Interviewer: The target is a tlde1 domain-containing protein from an unclassified Sphingomonas: MLLIQYYRRSGGLFLQQSDAKLPLGRGYSGTGSGRNNPDLSGVRNVGPIPSGRWLMRADVAASARFAKPVIGLEPLAGTATFGRSGFLVHGDNAAGDASRGCIVLSRGLRQVLSGLIAEGHDVLTVV

The starting binder is a nanobody: QVQLQESGGGLVQPGGSLRLSCAASGTLASLLILGWYRQAPGKERELVASITVNGSTIYAESVEGRFTISRDNVKNTLYLQMNSLKPEDTAMYYCRDNVRESWGQGTQVTVSS

Predicted structure:
Amino acid sequence: MLLIQYYRRSGGLFLQQSDAKLPLGRGYSGTGSGRNNPDLSGVRNVGPIPSGRWLMRADVAASARFAKPVIGLEPLAGTATFGRSGFLVHGDNAAGDASRGCIVLSRGLRQVLSGLIAEGHDVLTVV
Amino acid sequence: QVQLQESGGGLVQPGGSLRLSCAASGTLASLLILGWYRQAPGKERELVASITVNGSTIYAESVEGRFTISRDNVKNTLYLQMNSLKPEDTAMYYCRDNVRESWGQGTQVTVSS
Repeated sequence: MLLIQYYRRSGGLFLQQSDAKLPLGRGYSGTGSGRNNPDLSGVRNVGPIPSGRWLMRADVAASARFAKPVIGLEPLAGTATFGRSGFLVHGDNAAGDASRGCIVLSRGLRQVLSGLIAEGHDVLTVV
Repeated sequence: QVQLQESGGGLVQPGGSLRLSCAASGTLASLLILGWYRQAPGKERELVASITVNGSTIYAESVEGRFTISRDNVKNTLYLQMNSLKPEDTAMYYCRDNVRESWGQGTQVTVSS
């Protein structure tokens, strides 16, 4: 079974295969003391995206302030969101502080995620 | 269905170079994530390098700076340029489609004086 995993503490993005875990690259989620700090996933506008399963949407209706592709994230059943919403995977800014909870990944990694979605691999597991 | 065939292995002296090739059926543009793996006798198969369709690469720490993964979408071929080879690089080398989990048959690299 093929799983797509994002690890909040390291910022690592992985492809979990039947026999191995393949690193794809790194990003970040959250700001200040909350950046890549899972203990603060419950803190709105500070902590990283909450752990759980998220449906990835290749939905380009996201804000014009983010360069394409932008990937929407919808919590699946059982994912505790702490009342937080509006999560995306989007690109970075020059200062490297583009997240208040969204996952920031390079353009190349976002294009790979879009390809995986198109092939039916549309669940992101946040750890 | 993707079929993968490695070539370019052989016997080489320490400090030498080899270039491995992996021919893939189909277009590499539709193969999102490809990789080179190796397995030495008595050891588990390990990642050597991976490359995405957009050219982003990841290398094992043990080979970074010495090996270069690349892909040629016109020739439908994945490459591994191996420089400054060491005896510990001796292994069977495999290419893989990391999304479909398809393996090639392998090509042997032996680094010995």

Where do they meet?

Designer: On target strands carrying L15, Q17 and L22 to L24, and a helical surface running from G108 to E119. The binder's CDR1 and CDR2 reach the helix and the edge of the strands, while CDR3 gathers around target Q17. Numbering is sequential along each chain, not an antibody scheme. All structures and binding changes here are computed predictions, not observations.

Interviewer: Is the binder candidate R96N+N98W+E101L predicted to bind worse than the start?

Designer: Yes, far worse. Originally, binder R96 forms a salt bridge with target D19, and N98 and E101 hydrogen-bond to target Q17 and S18, respectively. Disrupting that network may be costly, but the candidate has no reliable pose to show it.

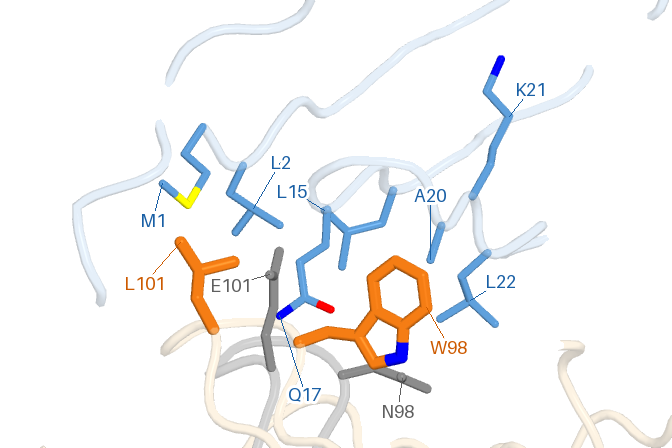
N98W+E101L near target L15, Q17 and L22, with old side chains gray, new ones orange and target residues blue. The close-ups each come from a single predicted structure, whose polar contacts are dashed; only those that persist from model to model count as bonds in the text.

Interviewer: Is S56L+N98F+E101D predicted to strengthen or weaken binding?

Designer: Predicted to strengthen it, so this becomes the current lead. Binder L56 reaches target L109, where serine had no lasting contact. Binder F98 keeps the backbone hydrogen bond to target Q17 and nestles among L2, L15, A20 and L22, while the shorter binder D101 remains against Q17. Burying more hydrophobic surface probably helps, though no edit is tested alone.

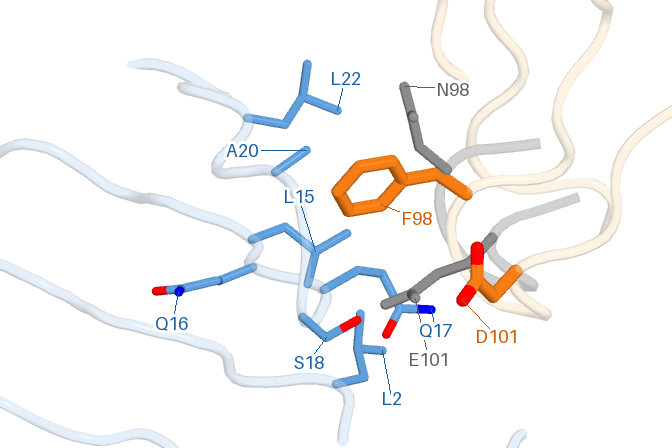
N98F+E101D beside target L2, L15, Q17 and L22.

Interviewer: Give me a call on S30R+I33M+N54K: keep, cut, or indifferent?

Designer: Cut; predicted binding worsens sharply. In the current lead, binder S30 hydrogen-bonds to target E119, binder I33 touches target L15, and binder N54 bonds to target G108 and Q111. Longer side chains may not fit, but their placement is uncertain.

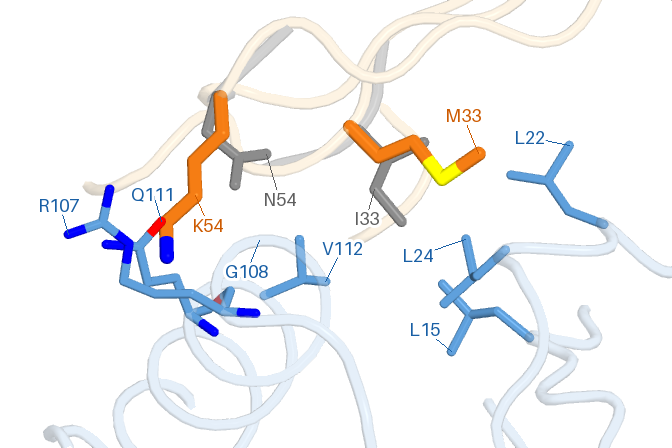
I33M+N54K laid onto the earlier design's pose, near target L15, G108 and Q111.

Interviewer: Is A29H+L32Y+D101L expected to bind worse than the current lead?

Designer: Yes, much worse, with no dependable pose. Binder L32 normally lies against target G115 and L116, where tyrosine may be too bulky. Leucine at binder 101 also replaces a polar neighbor of target Q17.

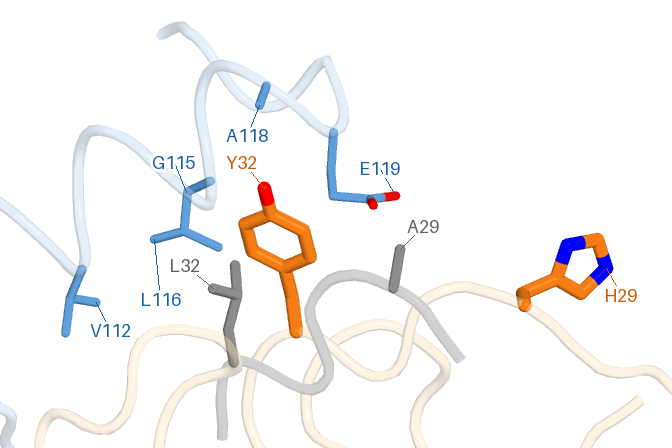
A29H+L32Y beside target G115, L116 and E119.

Interviewer: Does L28I+L31V+R100H strengthen or weaken predicted binding?

Designer: It strengthens it in the model, and these edits join the current lead. Binder positions 28 and 31 make no stable target contact before or after. Target E119 loses its salt bridge to binder 100 and its hydrogen bond to binder S30, but gains packing from binder L32. Those contacts don't readily explain the gain.

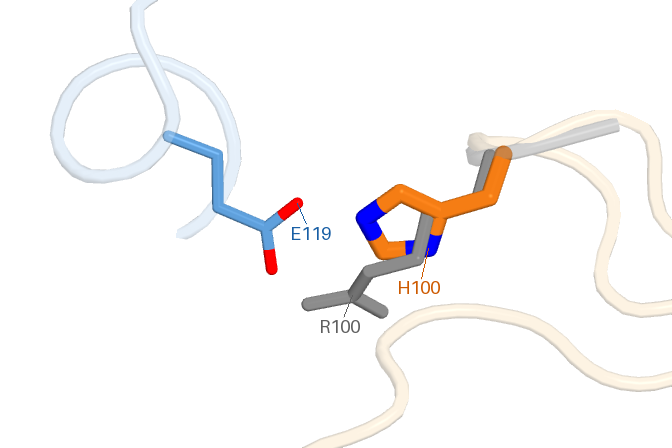
R100H beside target E119.

Interviewer: Keep, cut, or indifferent on L32K+N54S+D101Q?

Designer: Cut; modelled binding falls steeply. No pose is trustworthy, but lysine would put a charge where leucine meets target L116, and serine may be too short for asparagine's bonds to target G108 and Q111.

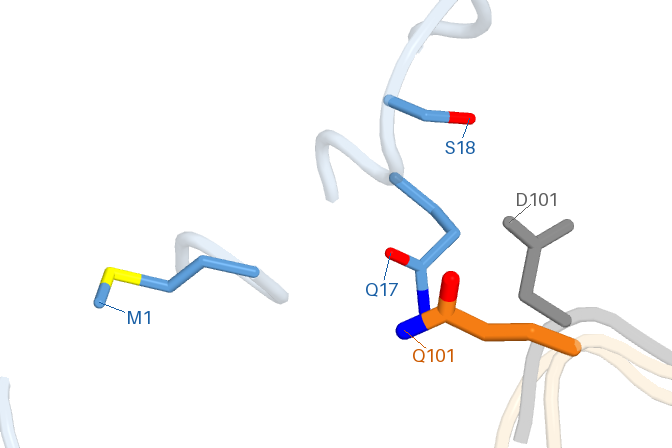
D101Q laid onto the earlier design's pose, near target M1, Q17 and S18.

Interviewer: Is S30A+N54Q+V99Y a worse binder in the predictions?

Designer: Yes, by a wide margin. Binder V99 fits against target L2 and L116, where tyrosine could crowd, and glutamine may overshoot binder N54's hydrogen-bond partners. Both are inferences, since the pose is unresolved.

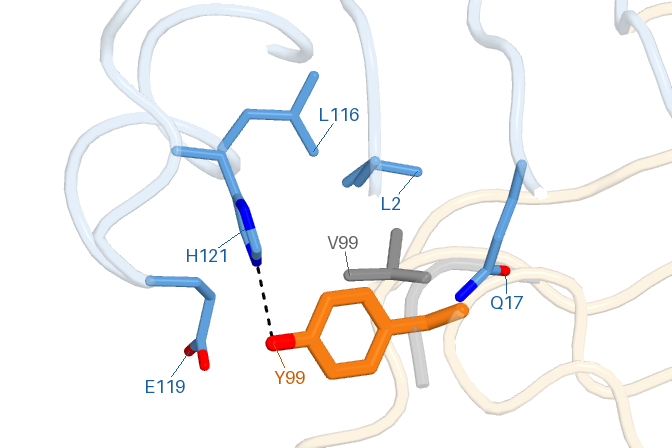
V99Y among target L2, Q17, L116 and H121.

Interviewer: Should S30D+L32N+I58W strengthen or weaken binding?

Designer: It is predicted to weaken it. Binder N32 loses leucine's hold on the target helix. Binder W58 packs only against target P23, whereas isoleucine spans L22 to L24, so the larger side chain actually reaches less of the strand.

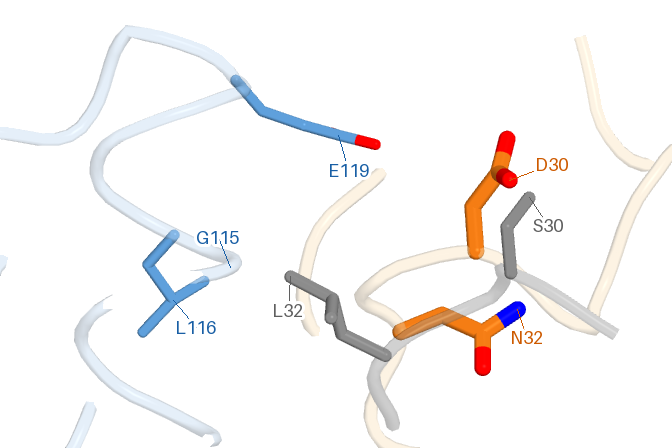
S30D+L32N near target G115, L116 and E119.

Interviewer: What's your call on S30R+I58T+D101S?

Designer: Cut; computed binding worsens. Binder T58 only grazes target L22 and P23, and binder R30 forms no salt bridge with target E119. Binder S101 hydrogen-bonds to target Q17, but binder F98 loses its backbone bond there. A looser grip on the strands may be responsible.

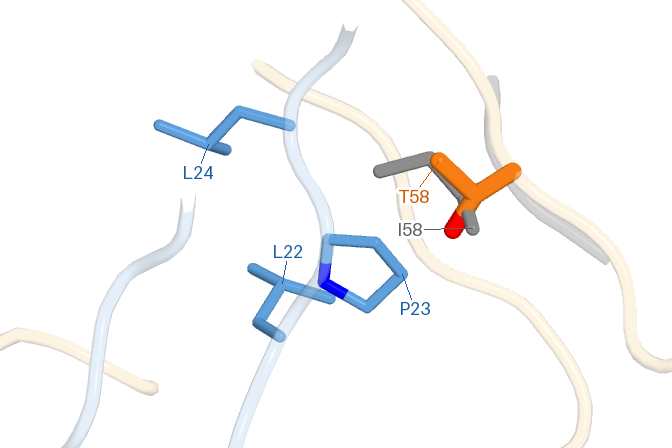
I58T beside target L22, P23 and L24.

Interviewer: Is I33S+F98V+D101H predicted to bind worse?

Designer: Yes, far worse, and it cannot be placed with confidence. Binder I33 and F98 both cover target L15 and L22 in the current lead, so shrinking them together probably uncovers that hydrophobic patch.

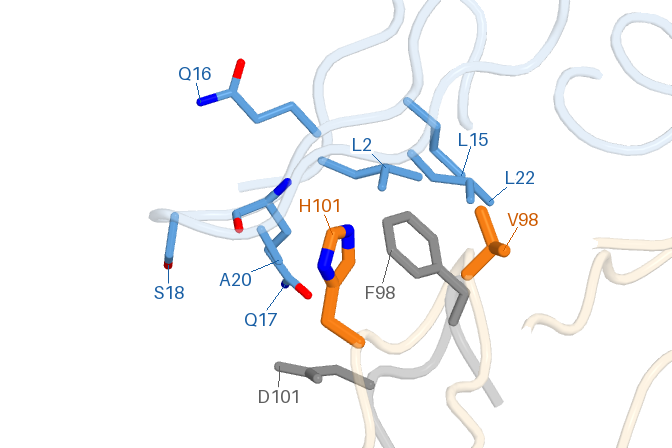
F98V+D101H near target L15, Q17, S18 and L22.

Interviewer: Which way does L32N+F98R+D101N move predicted binding?

Designer: It weakens greatly in the model. There is no firm pose, but polar and charged groups replace the nonpolar side chains covering leucines on the target's helix and strands. Burying such groups usually costs favorable contact with water.

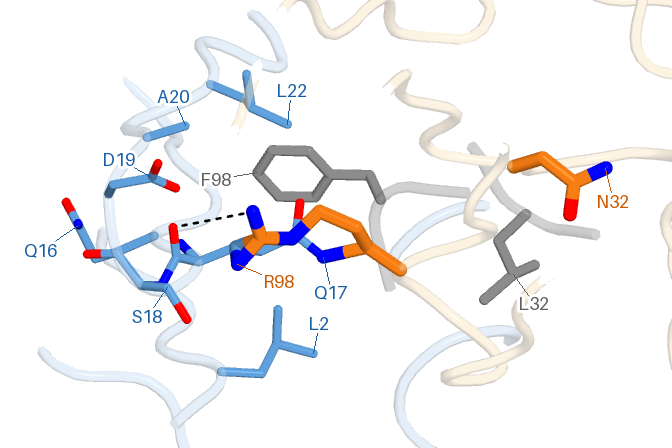
L32N+F98R, with target L2, Q17, D19 and L22 drawn.

Interviewer: Keep or cut T52M+L56P+D101E, or is it indifferent?

Designer: Cut; expected binding drops heavily. Binder M52 adds target L24 and L109 to its V112 contact, but binder P56 lets go of L109, and binder E101 merely brushes target Q17. Binder F98 also loses target L2 and L15. Proline may distort CDR2 and shift the fit.

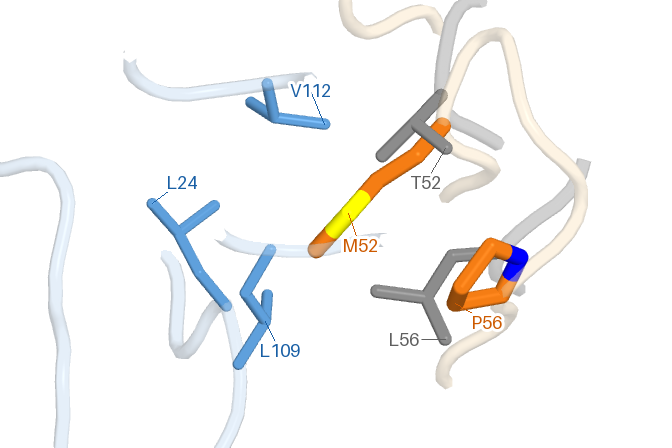
T52M+L56P beside target L24, L109 and V112.

Interviewer: Does V53T+I58N+H100K come out worse than the current lead?

Designer: Yes, predicted binding is much worse. Binder K100 restores the salt bridge to target E119, but binder N58 keeps only target P23, losing both flanking leucines. Binder 53 stays out of contact. The charge pair apparently cannot compensate for the lost packing.

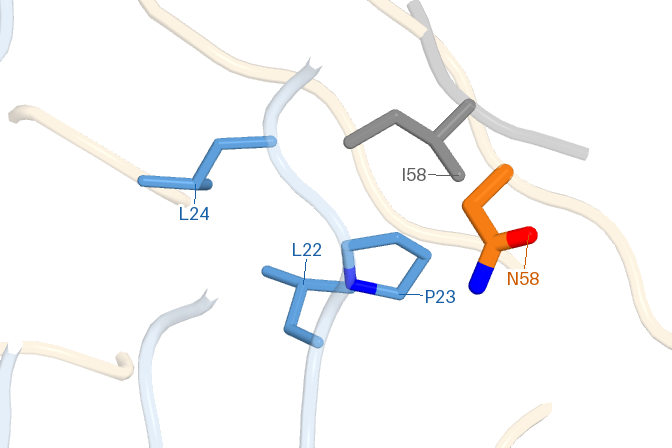
I58N beside target L22, P23 and L24.

Interviewer: Stronger or weaker with T52S+N54G+F98L?

Designer: Predicted to be far weaker, with no convincing pose. All three side chains shrink, where the originals contact target V112, Q111 and the strand patch, respectively. Leucine may be no substitute for the aromatic ring, but the CDR2 edits could equally be responsible.

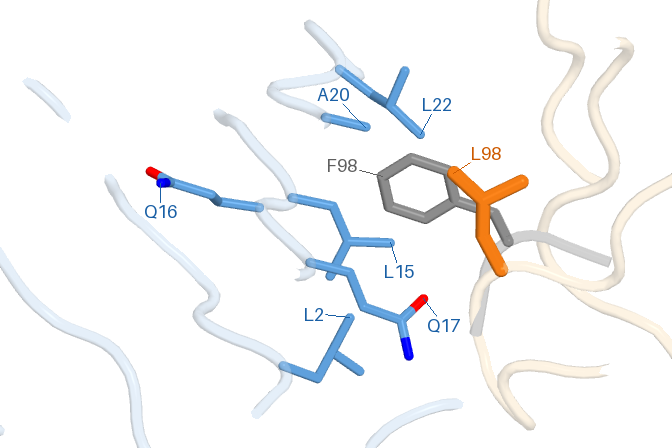
F98L among target L2, L15, Q17 and L22.

Interviewer: Give me a call on S30N+L32M+F98S.

Designer: Cut; modelled binding worsens greatly. Binder M32 retains target G115 and L116, and binder N30 still just skims target E119. Binder S98 keeps the backbone bond to target Q17 but loses all the ring's packing, suggesting that this bond alone is insufficient.

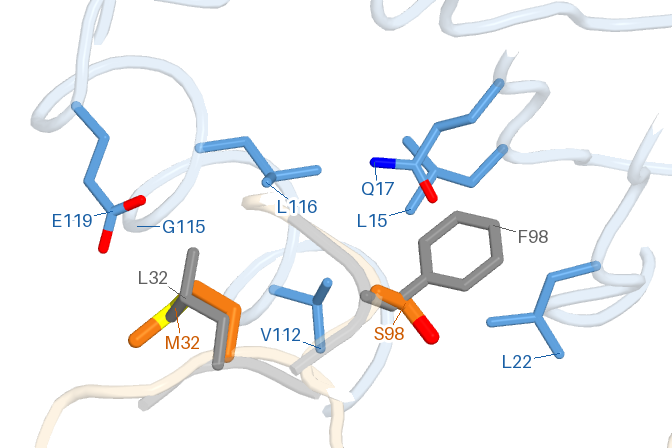
L32M+F98S near target L15, Q17, L22 and L116.

Interviewer: Is I33L+T52Y+R96Y expected to bind worse?

Designer: Yes, worse. Binder Y52 gains target Q111, and binder Y96 settles against target Q17 and A20. However, binder L33, L32 and I58 lose target L15, L116 and P23, respectively, and binder V99 loses its backbone bond. The added bulk may displace existing contacts.

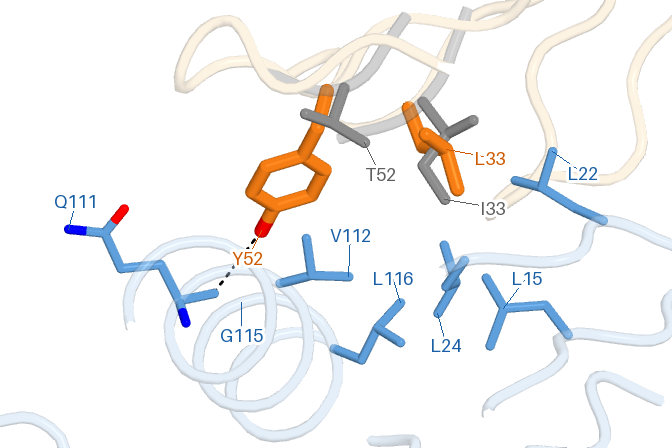
I33L+T52Y near target L15, L22, Q111 and V112.

Interviewer: Which design is best overall?

Designer: The one carrying L28I+L31V+S56L+N98F+R100H+E101D. It is predicted to bind far better than the start, with moderate confidence in its interface. Its sequence is: QVQLQESGGGLVQPGGSLRLSCAASGTIASVLILGWYRQAPGKERELVASITVNGLTIYAESVEGRFTISRDNVKNTLYLQMNSLKPEDTAMYYCRDFVHDSWGQGTQVTVSS

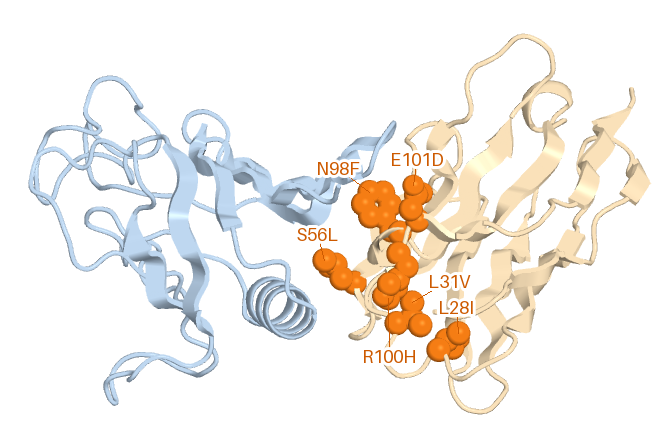
The whole final complex, with the target pale blue, the binder pale orange and side chains that differ from the start as orange spheres.

Interviewer: What does this target want from a binder?

Designer: The edits come in groups, so individual preferences are inferences. The predictions favor closely fitted hydrophobic side chains across both strands and helix. On the strands, that means phenylalanine at binder 98 and isoleucines at 33 and 58. On the helix, it means leucines at binder 32 and 56, with compact T52 and V99.

They also favor retaining polar anchors: binder N54 at target G108 and Q111, binder D101 at target S18, and backbone bonds between binder 98 and 99 and target Q17. A salt bridge to target E119 appears dispensable. They disfavor shrinking binder 98, putting polar groups at binder 32 or 58, and adding bulk that gains new contacts at the expense of existing ones.